Side-chain requirements of a nanobody against a weevil USP8 dimerisation domain-containing protein

The site on this protein from Curculionidae sets a problem of mixed chemistry. Its helices and adjoining loop place aliphatic and aromatic side chains among lysines, asparagines and serines, so a binder must cover nonpolar surface without stranding polar groups. All structures and outcomes here are computed, and experiments might show otherwise.

Target sequence: MALYVDRQLCPEERLKLLLSNCGKVVIDPKISAKLYFNSGLNMFQQFNLYYNDQAWENAFYLFLKYEILFFDKIKKHPEYSKIPVNIKSVIASNFRLIKPKGEHAKLELFKQFRMDYIVYVEELRIKKNLTSDSNEDSTTSEESKRDLSRRSTGSTVSAPTSQTNGMLKRRK

Starting nanobody: QVQLQESGGGLVQAGGSLRLSCAASGNITSLTIIGWYRQAPGKEREFVAGILGSYTGYADSVKGRFTISRDNAKNTVYLQMNSLKPEDTAVYYCAAYNVLTSEMYWGQGTQVTVSS

Structure prediction before any mutation:
Amino acid sequence: MALYVDRQLCPEERLKLLLSNCGKVVIDPKISAKLYFNSGLNMFQQFNLYYNDQAWENAFYLFLKYEILFFDKIKKHPEYSKIPVNIKSVIASNFRLIKPKGEHAKLELFKQFRMDYIVYVEELRIKKNLTSDSNEDSTTSEESKRDLSRRSTGSTVSAPTSQTNGMLKRRK
Amino acid sequence: QVQLQESGGGLVQAGGSLRLSCAASGNITSLTIIGWYRQAPGKEREFVAGILGSYTGYADSVKGRFTISRDNAKNTVYLQMNSLKPEDTAVYYCAAYNVLTSEMYWGQGTQVTVSS
């Protein structure tokens, strides 16, 4: 049921929701700023693992969190001025390395969102045809239904991509 | 979801040592800081030390006296407290903080009392 709710949103609305969730980053001033900066090194490594595995949503989410944490929120930490310039520079240099990959992950994620929405709309259309097909020629409806089922079963949400199939198989 | 269990608190003479343990279970990731906070009577809870993989961080008041470490095989974090002072007297809490989600999980706390 949650998957159908997510697919009901157009790609732009799904992105707004993801950005809203990322914007909830809160700095705890009681945690050492040094540990926050060291977490950025782990975020860089984890981002590359997600990106190389083509886990586009996780990659993009982590990319956004990295950007928000280190270029918006961390400056308000009481210990920010105590962090050595060389450590701040490593965080910035790593961001420059992952930025084109993060932008690529965003584009791939939009493709996934778009296909999810298309499949959802087509599933609704097929369900309407099934409820009205009790007195109609079934040939046309069966072809549409069969094509959608193959794509959904084939792995993922959209045209035959195996990566989106895990959580986002058939909707409804 | 993270569960934390502290142990090792007690009474010790000034200048003495204690080692606290925190057994962690549940969803611990490479973005989860595990560490220690403490709260003395009438005072705010304060950060003491944290560990993220091999990286460590300490409050200024404990640098050089306390050492945080982790046994990855047992998923257990330790706080070695040396050269203890009466002002280190507090309830010590193990905590897990997910940097990505900002979620914080707390243990039940363990009392450390340093007598003069």

Numbering is sequential along each chain and follows no antibody scheme. Each mutant is compared with the baseline, the best design so far, and all replacements are in the binder.

1. With serine in place of Thr56 and arginine in place of Tyr97, predicted recognition of the target is poorer than in the baseline. No reliable pose emerges. Thr56 in CDR2 makes a backbone hydrogen bond to target Lys34, while Tyr97 in CDR3 packs against target Ile31 and Tyr36 and hydrogen-bonds to Tyr36 and the Val26 backbone. A charge may suit that nonpolar patch badly, but the two effects cannot be separated.

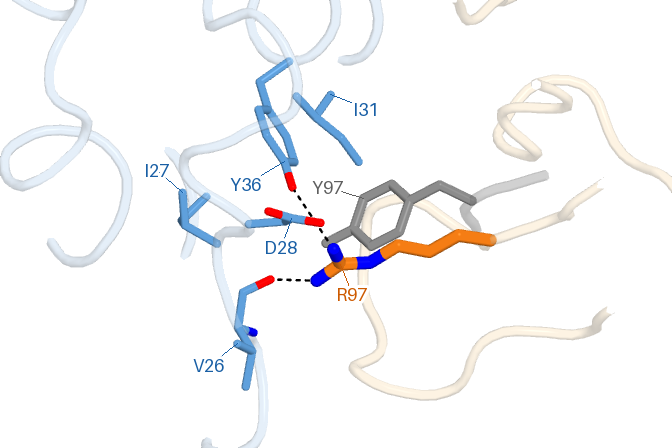
Arginine in place of Tyr97 near target Val26, Ile31 and Tyr36, with the old side chain gray, the new one orange and target residues blue. These views use one predicted model apiece and draw its polar contacts as dashes; the text follows the consensus of the predictions, so the two can differ.

2. Given tyrosine in place of Gly57 and arginine in place of Ser102, the target is expected to be bound worse. Gly57 in CDR2 only grazes target Ser32 and Leu35, and Ser102 in CDR3 hydrogen-bonds to the backbone of target Val26. Either larger residue might crowd its site, though the mutant's placement is uncertain.

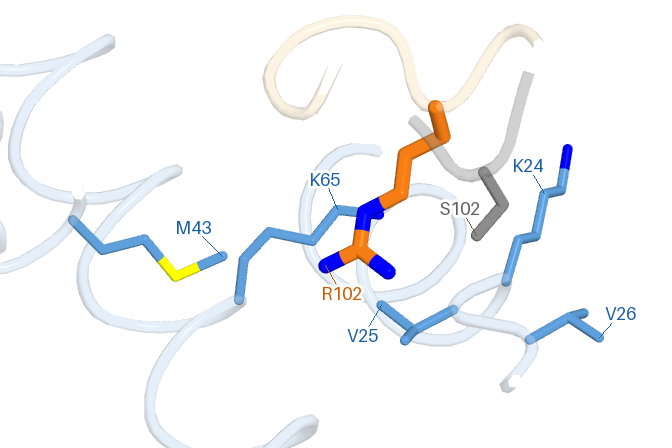
Arginine in place of Ser102, overlaid on the baseline pose near target Lys24, Val25 and Val26.

3. Relative to the baseline, a mutant with isoleucine in place of Leu31 is predicted to bind worse. The CDR1 leucine rests against target Asn42 and Met43. No dependable pose results, but since the residues are isomers, the branch point probably matters.

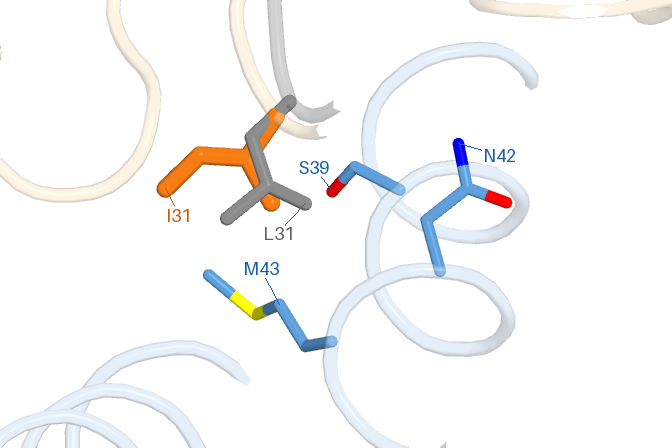
Isoleucine in place of Leu31 near target Ser39, Asn42 and Met43.

4. The computed verdict on glutamine in place of Val99 is reduced binding, with an unresolved pose. This CDR3 valine lies against target Tyr36, Ser39 and Met43, where a longer, polar side chain might be buried without hydrogen-bond partners.

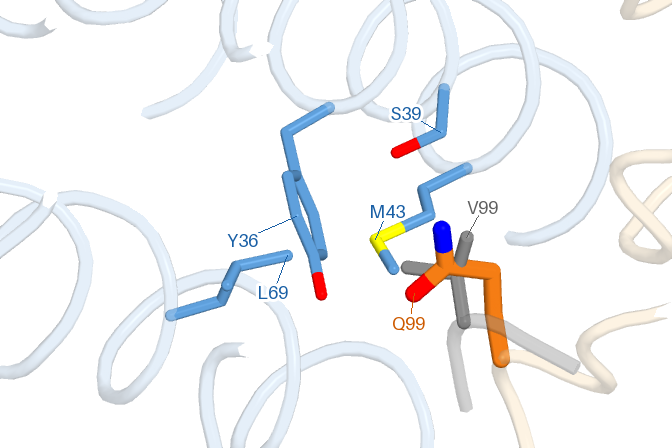
Glutamine in place of Val99, overlaid on the baseline pose near target Tyr36, Ser39 and Met43.

5. Phenylalanine in place of both Leu31 and Tyr97 is modelled as an affinity-enhancing change. Phe31 retains target Asn42 and Met43 and also reaches Gln46 and Leu62. Phe97 gives up the tyrosine's hydrogen bonds, still covers target Ile31 and Tyr36, and adds Asp28. Elsewhere, binder Arg45 gains a backbone hydrogen bond to target Lys30 as binder Tyr37 leaves it, and binder Leu100 trades target Tyr61 for Met43. Broader packing may explain the gain, though neither replacement can take sole credit. Both enter the baseline.

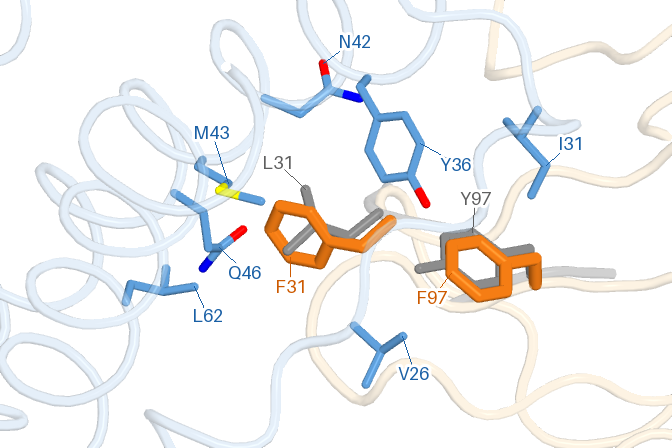
Phenylalanine in place of Leu31 and Tyr97, with target Ile31, Tyr36, Asn42, Met43, Gln46 and Leu62.

6. Predicted binding with phenylalanine in place of Leu52 is much weaker. The CDR2 leucine sits against target Ser39, on a helix. The mutant cannot be placed with confidence, perhaps because a rigid ring does not fit so close to that helix.

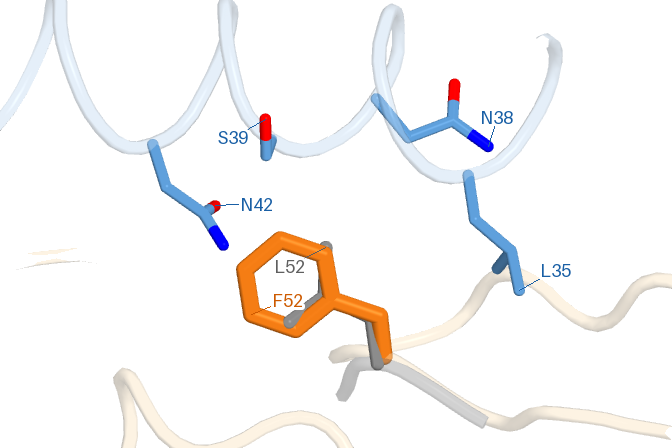
Phenylalanine in place of Leu52, overlaid on the baseline pose near target Leu35, Asn38 and Ser39.

7. With proline in place of Ser102, computed recognition is far poorer, and the pose is doubtful. Proline has neither a hydroxyl nor a backbone NH to donate to target Val26, and it may also distort CDR3.

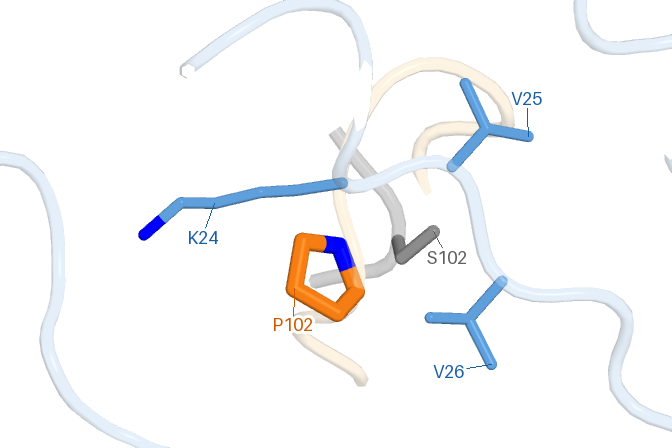
Proline in place of Ser102 near target Lys24, Val25 and Val26.

8. Given leucine in place of Ser30, the target is predicted to be bound better. This CDR1 position keeps its backbone hydrogen bond to target Asn42, and the longer side chain now packs against that residue too, plausibly burying more surface. Leu30 joins the baseline.

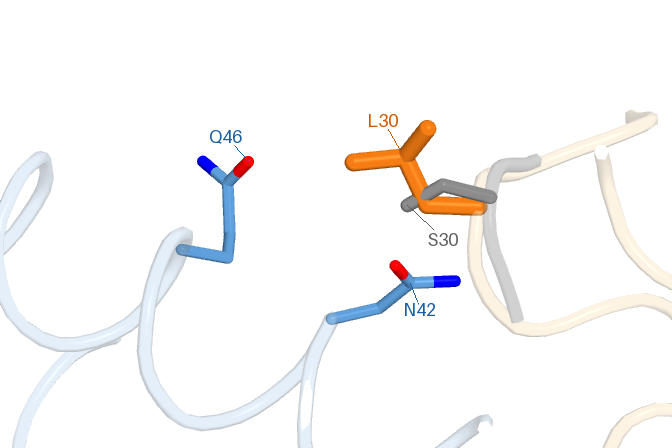
Leucine in place of Ser30 near target Asn42 and Gln46.

9. Against this baseline, a mutant with leucine in place of Phe31 and arginine in place of Leu52 is expected to bind far worse. No trustworthy pose is found. Leucine may forfeit the ring's reach to target Gln46 and Leu62, while arginine brings length and charge to the contact with target Ser39. Either could be responsible.

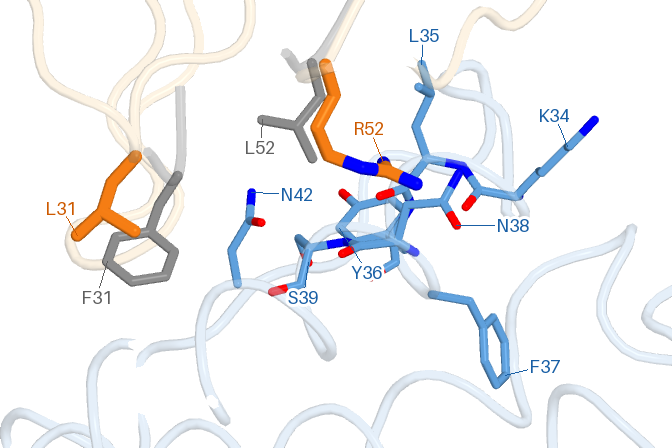
Leucine in place of Phe31 and arginine in place of Leu52, overlaid on the baseline pose near target Asn38, Ser39 and Asn42.

10. The modelled verdict on serine in place of Leu52 is reduced binding. Serine forms backbone and side-chain hydrogen bonds with target Asn38 but loses the packing on Ser39. Taken with the phenylalanine result, this suggests that the position prefers a medium-sized aliphatic group, for which hydrogen bonds are no full substitute.

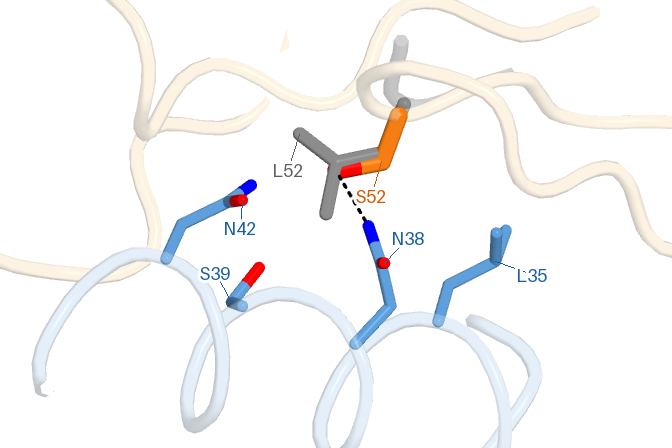
Serine in place of Leu52 near target Asn38 and Ser39.

11. Tyrosine in place of Phe31 with leucine in place of Thr56 is computed to be a strongly affinity-reducing change. Thr56 hardly meets target Lys34 and Leu35 in this baseline, whereas Phe31 is well packed, and an added hydroxyl might sit poorly near target Leu62. Without a credible pose or separate mutants, that remains conjecture.

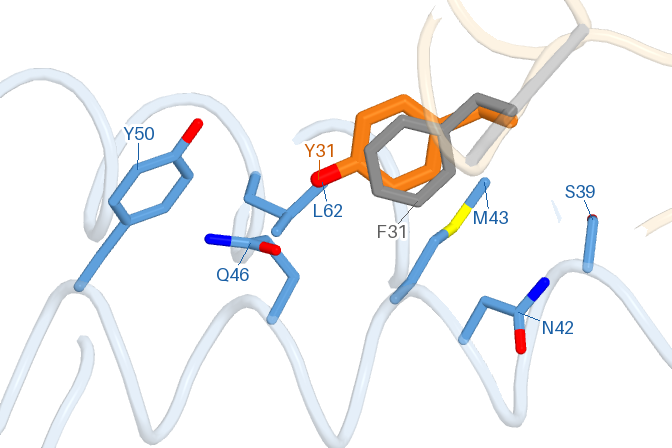
Tyrosine in place of Phe31 near target Met43, Gln46, Tyr50 and Leu62.

12. Binding with leucine in place of Ile33 and glycine in place of Leu100 is predicted to be much weaker, and the geometry is uncertain. Ile33 in CDR1 contacts target Leu35. Leu100 in CDR3 packs against target Met43, Leu62 and Lys65, with a backbone hydrogen bond to the lysine. Glycine removes that side chain and may loosen the loop, although the reshaping at position 33 could contribute.

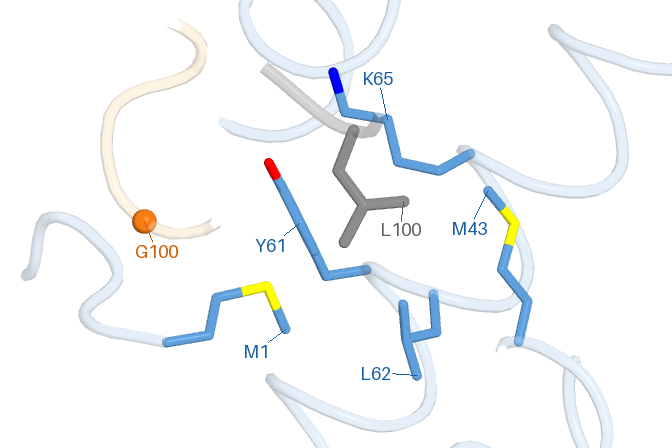
Glycine in place of Leu100, overlaid on the baseline pose near target Met43, Tyr61, Leu62 and Lys65.

13. With leucine in place of Phe31 and valine in place of Thr56, expected recognition is far poorer, again without a firm pose. Valine resembles the lightly engaged threonine in shape, so suspicion falls on losing the ring that spans target Asn42, Met43, Gln46 and Leu62. This agrees with mutant 9, though neither isolates the replacement.

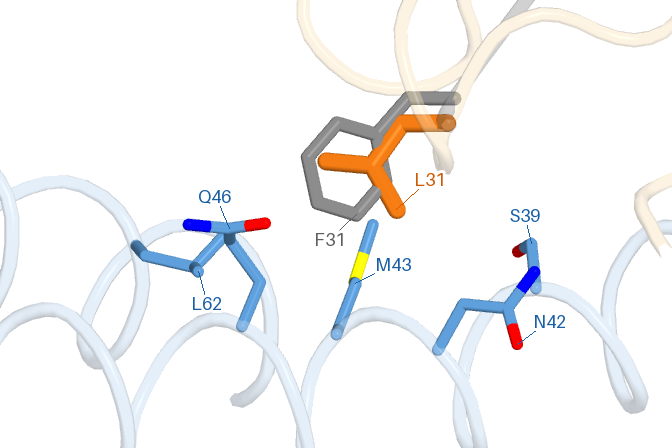
Leucine in place of Phe31 near target Asn42, Met43, Gln46 and Leu62.

14. Given leucine in place of Phe97, the target is predicted to be bound about as well as by the baseline. Leucine keeps target Ile31 but loses Asp28 and Tyr36, while binder Leu100 regains target Tyr61. Nonpolar cover of target Ile31 may therefore matter more than aromaticity. Phe97 is retained.

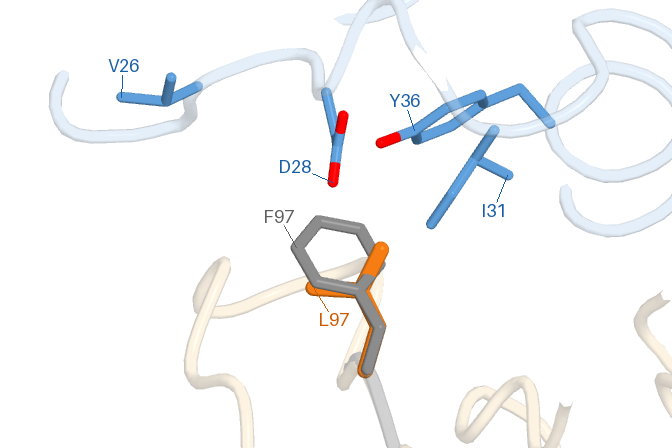
Leucine in place of Phe97 near target Asp28, Ile31 and Tyr36.

15. Relative to the baseline, a mutant with valine in place of Leu30 and aspartate in place of Ser102 binds far worse in the prediction. Valine may be too short to pack against target Asn42, and a carboxylate cannot donate a hydrogen bond to the backbone of target Val26. The pose is unreliable, and the blame cannot be apportioned.

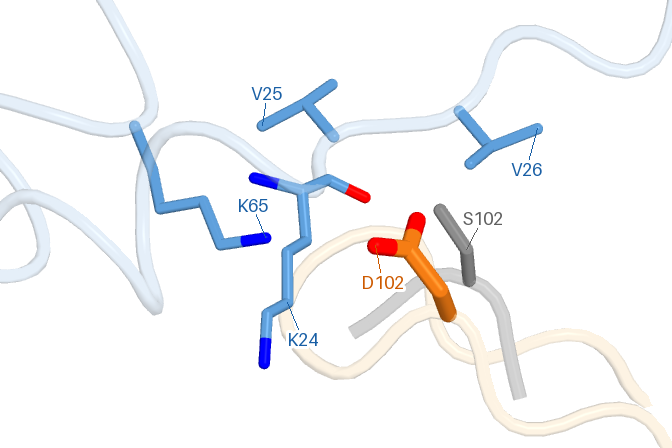
Aspartate in place of Ser102 near target Lys24, Val26 and Lys65.

16. The computed verdict on serine in place of Gly57 is greatly improved binding. Where glycine makes scant contact, serine hydrogen-bonds to target Ser32 and packs against Leu35. Binder Tyr37 also gains a hydrogen bond to the backbone of target Lys30, binder Trp106 meets that lysine, and binder Leu52 reaches target Asn38. A small polar group seems to fill a gap and settle the surrounding interface. Ser57 is carried forward.

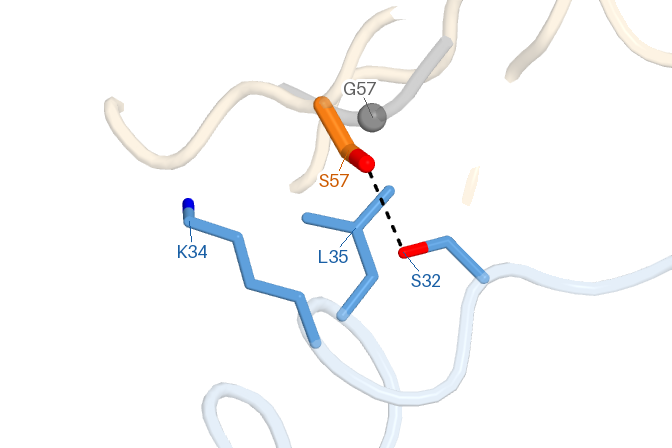
Serine in place of Gly57 near target Ser32, Lys34 and Leu35.

17. Proline in place of Leu100 is modelled as an affinity-reducing change. It preserves the packing on target Leu62 and Lys65 and the backbone hydrogen bond, but no longer reaches Met43 or Tyr61. Binder Trp106 also loses target Lys30. The compact ring apparently covers too little of this hydrophobic patch.

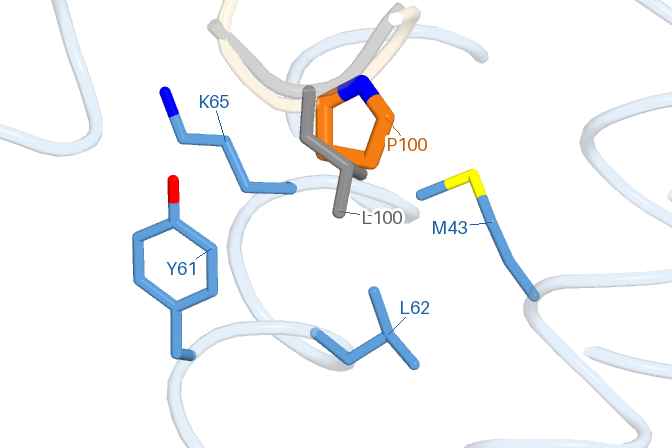
Proline in place of Leu100 near target Met43, Tyr61, Leu62 and Lys65.

18. Predicted binding with valine in place of Leu100 is weaker. Valine keeps all of leucine's partners, so local contacts do not explain the result. However, binder Met104 loses target Ile31 and binder Trp106 loses target Lys30, suggesting that the shorter side chain shifts how CDR3 sits.

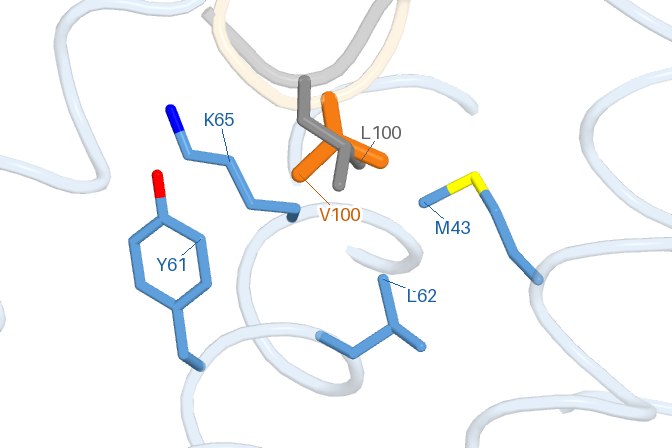
Valine in place of Leu100 near target Met43, Tyr61, Leu62 and Lys65.

The best design is mutant 16, which differs from the start by Leu30, Phe31, Ser57 and Phe97. Its interface is modelled with confidence, and its predicted binding is far better than that of the starting nanobody.

Final sequence: QVQLQESGGGLVQAGGSLRLSCAASGNITLFTIIGWYRQAPGKEREFVAGILGSYTSYADSVKGRFTISRDNAKNTVYLQMNSLKPEDTAVYYCAAFNVLTSEMYWGQGTQVTVSS

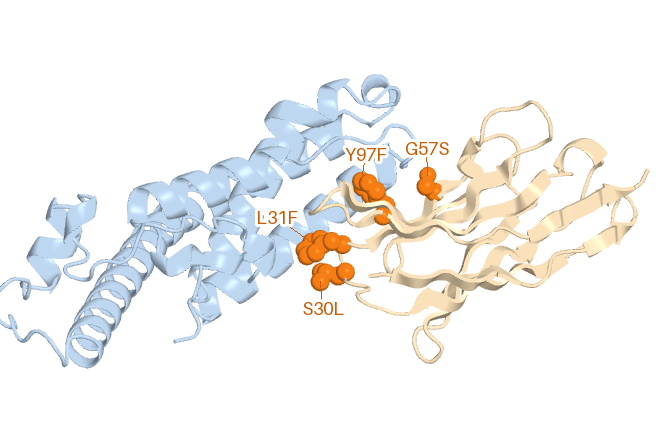
The whole final complex, with the target pale blue, the binder pale orange and the side chains that differ from the start as orange spheres.

For this target, the predictions favor well-fitted nonpolar side chains supported by small hydrogen-bonding ones. On the target's helices, they favor binder Leu30 against Asn42, Phe31 reaching Gln46 and Leu62, Leu52 against Asn38 and Ser39, Val99 against Tyr36, and Leu100 across Met43, Tyr61, Leu62 and Lys65. Along the target's loop, they favor phenylalanine or leucine at binder position 97 over Ile31, and serines at 57 and 102 bonding to Ser32 and the Val26 backbone. They disfavor isoleucine at 31, phenylalanine or serine at 52, glutamine at 99, shorter residues at 100 and proline at 102. Charged replacements also fare badly, though they appear only alongside other changes.